Engineer: The target is thioredoxin from the PACMAD clade of grasses: MASEEGQVIACHTKAEFESQMNKAKDAGKLVVIDFTASWCGPCRFIAPVFVELAKKFTNAIFLKVDVDELKEVAAEYKIEAMPSFIFIKNGNKVDTIVGARKEEILAKVEQHAATASA

The starting minibinder is: MTKEEREELLEKLRKVYDKVDFFSYNNIYTLYLTKKDGSEKRIRFSAVGYSEPETKEFLSEIVEYELKKEKKQ

Analyst: Every structure here is a computer model, and every statement about binding is predicted from it rather than measured.

Engineer: What does changing the binder's serine 46 to aspartate do?

Analyst: The variant is predicted to bind far more weakly. Ser46, on the third strand, forms a backbone hydrogen bond with the target's Met82, while the aspartate version has no reliable placement. Such close backbone pairing may leave little room for a charged group.

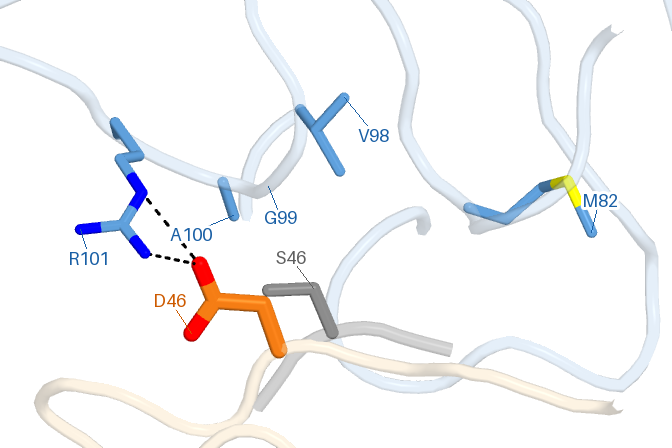
Serine 46 to aspartate near the target's Met82 and Val98 to Arg101, with the old side chain gray, the new one orange and the target blue. Each close-up shows one of several predicted models, with close polar atoms joined by dashes; only those that persist from model to model count as bonds in the text.

Engineer: And the binder's arginine 44 to glutamate?

Analyst: The modelled interaction gets much weaker, and the pose becomes uncertain. This strand residue lies against the target's Glu80 and Ala81, forms a salt bridge with Glu80 and pairs its backbone with Met82. Glutamate would put like charges together, which plausibly contributes.

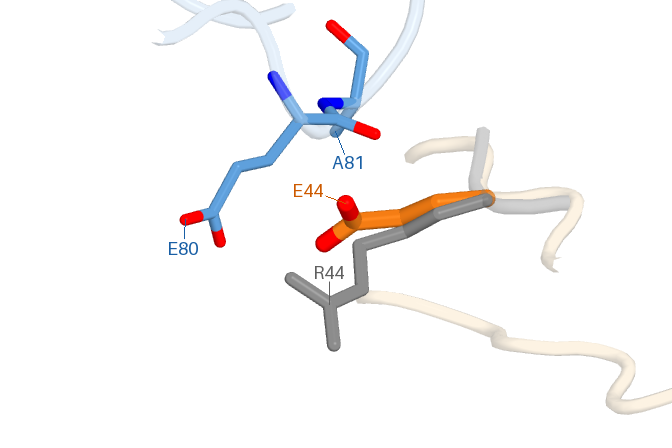
Arginine 44 to glutamate, overlaid on the earlier pose beside the target's Glu80 and Ala81.

Engineer: What about serine 46 to tryptophan?

Analyst: It comes out far behind in the prediction. No dependable pose remains to show the Met82 hydrogen bond. With both aspartate and tryptophan disfavored, I infer that this spot suits something small and uncharged.

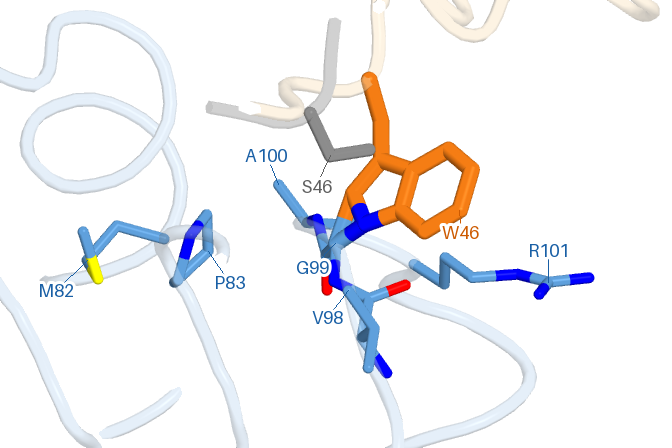
Serine 46 to tryptophan near the target's Met82, Pro83 and Val98 to Arg101.

Engineer: The next step takes the binder's arginine 42 to glutamate.

Analyst: Predicted binding is essentially unchanged. Arg42, on the same strand, rests against the target's Glu80, whereas glutamate makes no lasting contact. That contact appears dispensable.

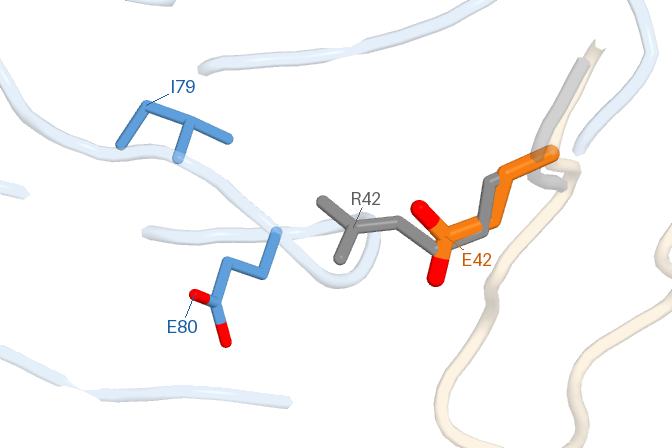
Arginine 42 to glutamate beside the target's Ile79 and Glu80.

Engineer: How about arginine 42 to histidine?

Analyst: It comes out level with the parent sequence in the prediction. Histidine also gives up the Glu80 contact, again suggesting that this position needs no strong positive charge.

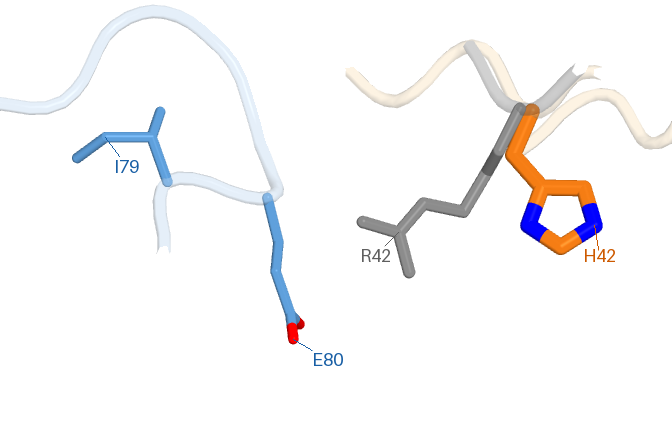
Arginine 42 to histidine beside the target's Ile79 and Glu80.

Engineer: And arginine 42 to valine?

Analyst: This variant is predicted to bind more tightly, and it becomes the parent sequence. Valine makes no steady contact with the target, and the binder's Arg44 loses its salt bridge to Glu80, so the contacts don't explain the gain. Valine's branched side chain favors strands and may steady this one.

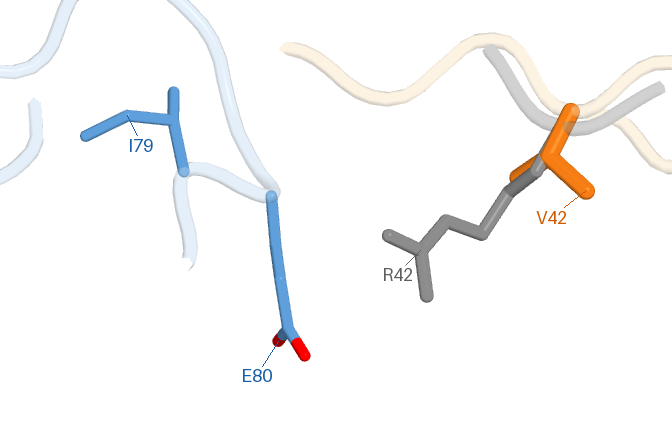
Arginine 42 to valine beside the target's Ile79 and Glu80.

Engineer: What happens with the binder's glutamate 61 to alanine?

Analyst: The modelled interaction gets weaker. Glu61, on the second helix, forms a salt bridge with the target's own Arg44. Alanine is short and neutral and no longer reaches the target, so the missing charge pair is the likely cost.

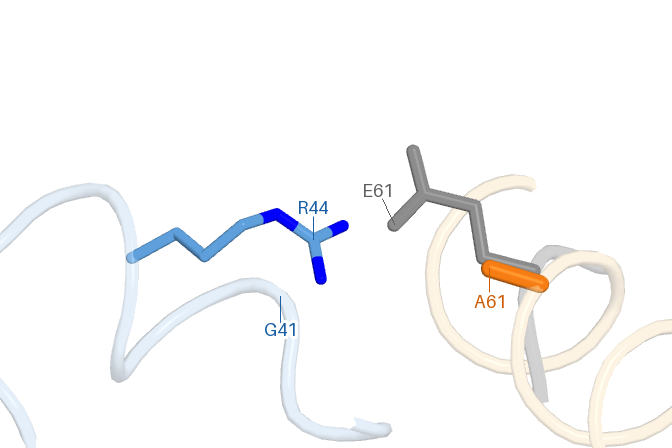
Glutamate 61 to alanine near the target's Gly41 and Arg44.

Engineer: Along that helix, what about tyrosine 65 to asparagine?

Analyst: That is predicted to bind much more weakly. The binder's Tyr65 lies against the target's Trp39, which asparagine only grazes. A small polar amide probably cannot cover the tryptophan as an aromatic ring does.

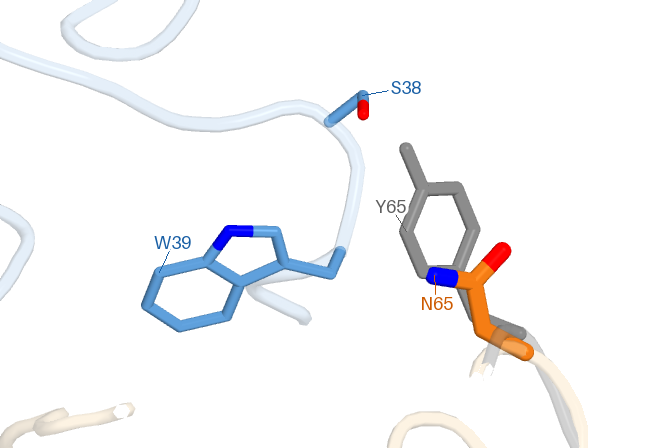
Tyrosine 65 to asparagine near the target's Ser38 and Trp39.

Engineer: And isoleucine 62 to methionine?

Analyst: It falls far behind in the prediction. Both side chains reach the target's Trp39 from the second helix, and the binder's Phe45 even picks up a contact with the target's Pro42. The contacts leave the loss unexplained, though flexible methionine may fit less snugly than branched isoleucine.

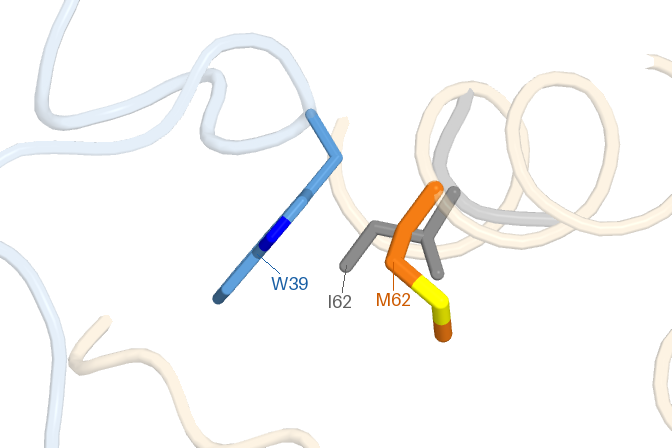
Isoleucine 62 to methionine beside the target's Trp39.

Engineer: On the third strand, what does isoleucine 43 to serine do?

Analyst: The modelled interaction holds about steady, so the parent sequence keeps isoleucine. Serine still touches the target's Trp39, and the binder's Phe45 again gains contact with the target's Pro42. This side of the tryptophan seems less demanding about size and polarity.

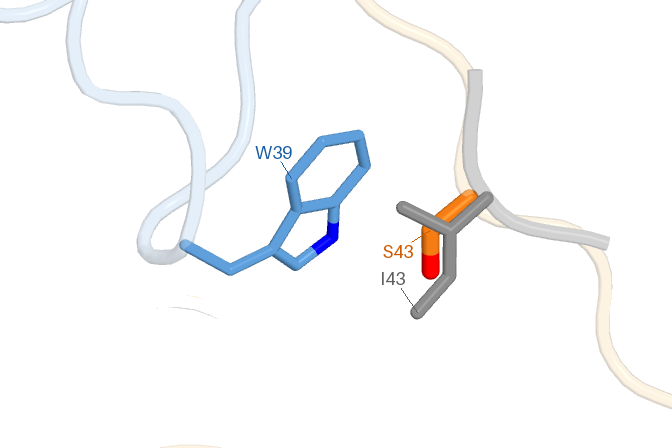
Isoleucine 43 to serine beside the target's Trp39.

Engineer: How does the binder's phenylalanine 58 to tyrosine fare?

Analyst: Predicted binding is far weaker. Phe58, on the second helix, sits against the target's helical Gly41, Pro42 and Phe45, but the tyrosine variant has no trustworthy pose. The added hydroxyl may be hard to accommodate on this nonpolar patch.

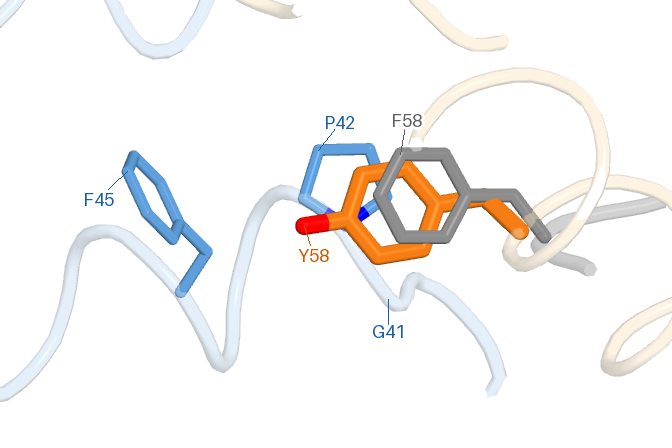
Phenylalanine 58 to tyrosine near the target's Gly41, Pro42 and Phe45.

Engineer: What about the binder's arginine 44 to leucine?

Analyst: The modelled interaction weakens sharply, with no convincing placement. In this parent sequence, arginine already lacks the salt bridge but still touches the target's Glu80 and Ala81 and pairs with Met82. Since neutral leucine fares poorly as glutamate does, repulsion cannot be the whole story, and arginine's reach may matter.

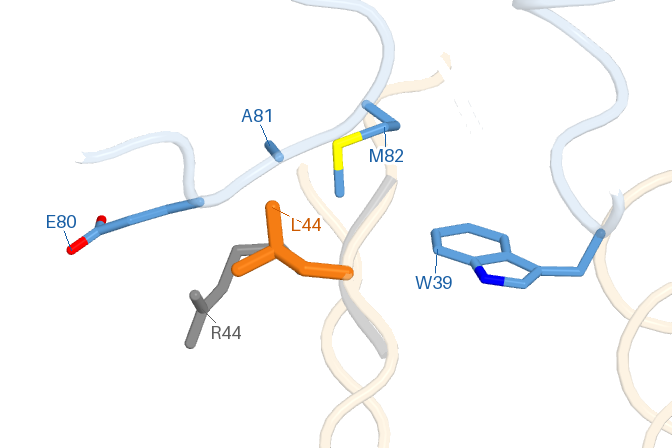
Arginine 44 to leucine, overlaid on the earlier pose near the target's Trp39, Glu80, Ala81 and Met82.

Engineer: And the binder's leucine 33 to valine?

Analyst: The prediction hardly moves, and leucine stays. Neither residue makes a steady contact with the target from this second-strand position, and the fold apparently accepts either hydrophobic side chain.

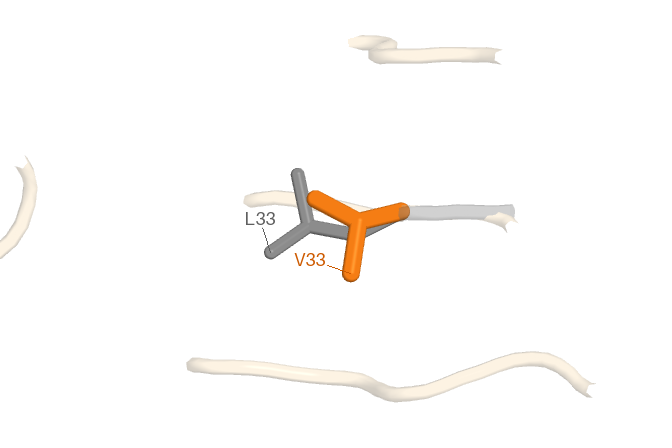
Leucine 33 to valine, with no target residue close enough to draw.

Engineer: The next step changes the binder's tyrosine 50 to leucine.

Analyst: It is predicted to bind far more weakly. Tyr50 extends from a loop onto the target's Pro42 and Phe45, while leucine leaves the complex without a clear pose. A flat ring likely matches proline and phenylalanine better than a branched aliphatic group.

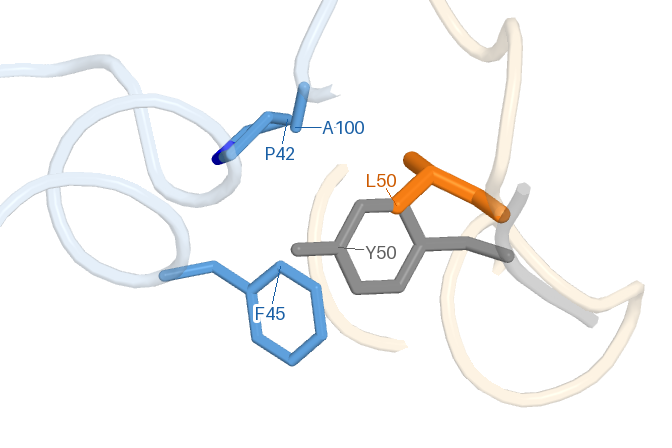
Tyrosine 50 to leucine near the target's Pro42, Phe45 and Ala100.

Engineer: What about tyrosine 50 to phenylalanine?

Analyst: It comes out ahead in the prediction and joins Val42 in the new parent sequence. Phe50 keeps the contacts with the target's Pro42 and Phe45 and adds Ala100, while the binder's Phe45 gains contact with Pro42. Keeping the ring but dropping the hydroxyl plausibly lets it settle further into this nonpolar area.

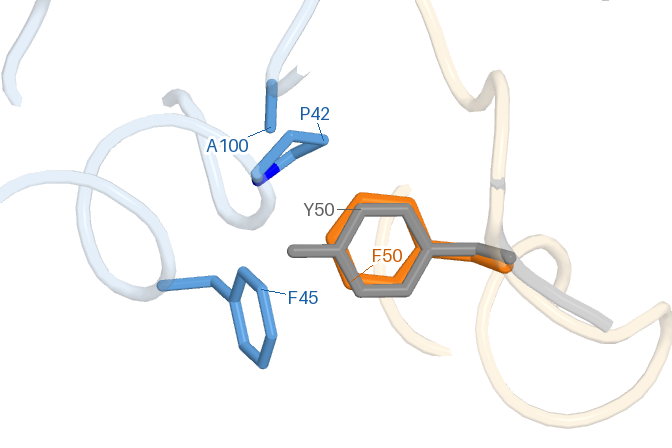
Tyrosine 50 to phenylalanine near the target's Pro42, Phe45 and Ala100.

Engineer: With Phe50 in place, what does phenylalanine 58 to tyrosine do?

Analyst: The modelled interaction gets weaker, though less drastically than before. Both rings touch the target's Gly41 and Pro42, and the binder's Ile28 gains contact with the target's Ala81. No lost contact accounts for the drop, but both backgrounds suggest that the hydroxyl is unwelcome.

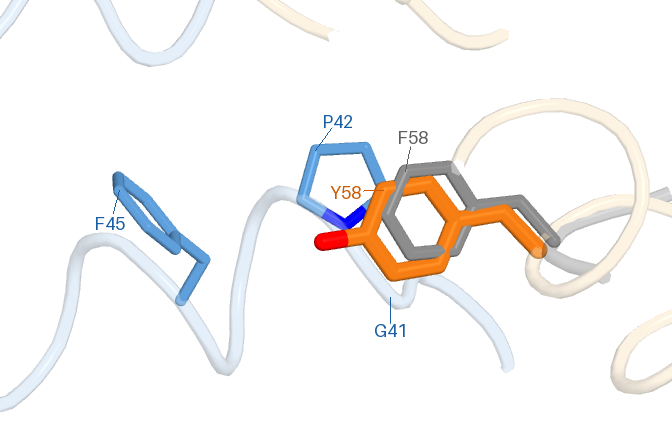
Phenylalanine 58 to tyrosine near the target's Gly41, Pro42 and Phe45.

Engineer: And the binder's arginine 44 to tyrosine?

Analyst: That lands far behind in the prediction. Arginine's contacts with the target's Glu80, Ala81 and Met82 give way to an unsettled pose. Acidic, aliphatic and aromatic replacements all fare poorly, suggesting a preference for a long, flexible, positive side chain.

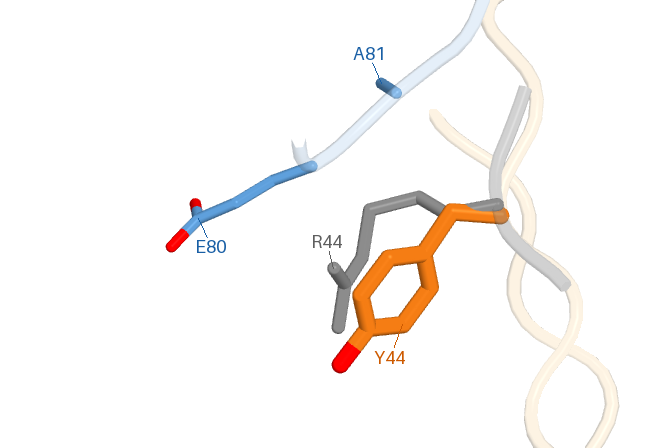
Arginine 44 to tyrosine beside the target's Glu80 and Ala81.

Engineer: What happens with the binder's glutamate 57 to lysine?

Analyst: Predicted binding stays about the same, so the substitution is not kept. Neither side chain engages the target steadily from this spot on the second helix, which probably explains why reversing the charge matters so little.

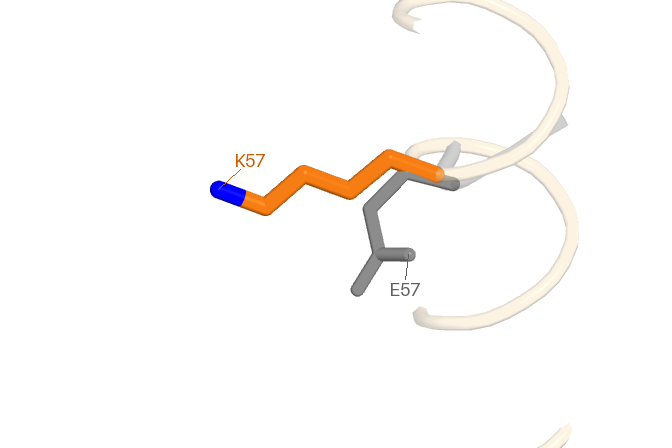
Glutamate 57 to lysine, with no target residue close enough to draw.

Engineer: Which design is best overall?

Analyst: The one carrying arginine 42 to valine and tyrosine 50 to phenylalanine, which has a confidently modelled interface and is predicted to bind far more tightly than the start: MTKEEREELLEKLRKVYDKVDFFSYNNIYTLYLTKKDGSEKVIRFSAVGFSEPETKEFLSEIVEYELKKEKKQ

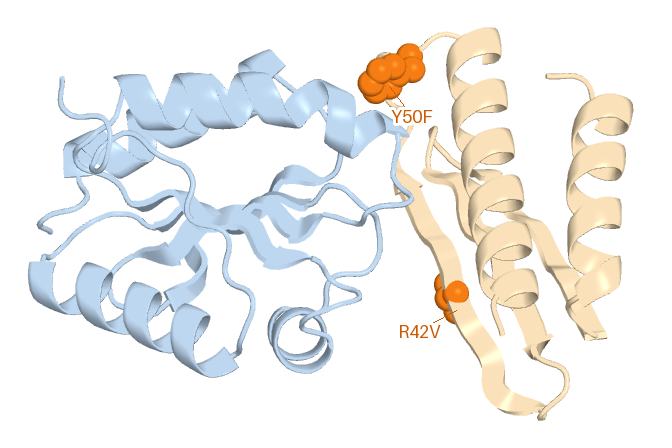
The final complex, with the target pale blue, the binder pale orange and the side chains that differ from the start as orange spheres.

Engineer: What does this target want from a binder?

Analyst: The predictions favor a strand that pairs with the target's Met82 through binder positions 44 and 46, with arginine at 44 and a small serine at 46. They favor nonpolar rings over the target's Pro42, namely the binder's Phe50, which also reaches the target's Phe45 and Ala100, and Phe58. The target's Trp39 is best covered by the binder's branched Ile62 and aromatic Tyr65, and the target's Arg44 by an acidic partner at 61. Valine is preferred at binder position 42, perhaps for the strand's sake. The binder's Phe45 and Val48 also touch the target, but their preferences are untested.

In the binder, the predictions argue against aspartate or tryptophan at 46, glutamate, leucine or tyrosine at 44, leucine at 50, and a ring hydroxyl at 50 or 58. They also disfavor removing the charge at 61, methionine at 62 and a small polar residue at 65. Positions 33, 43 and 57 each tolerate the one substitution tried.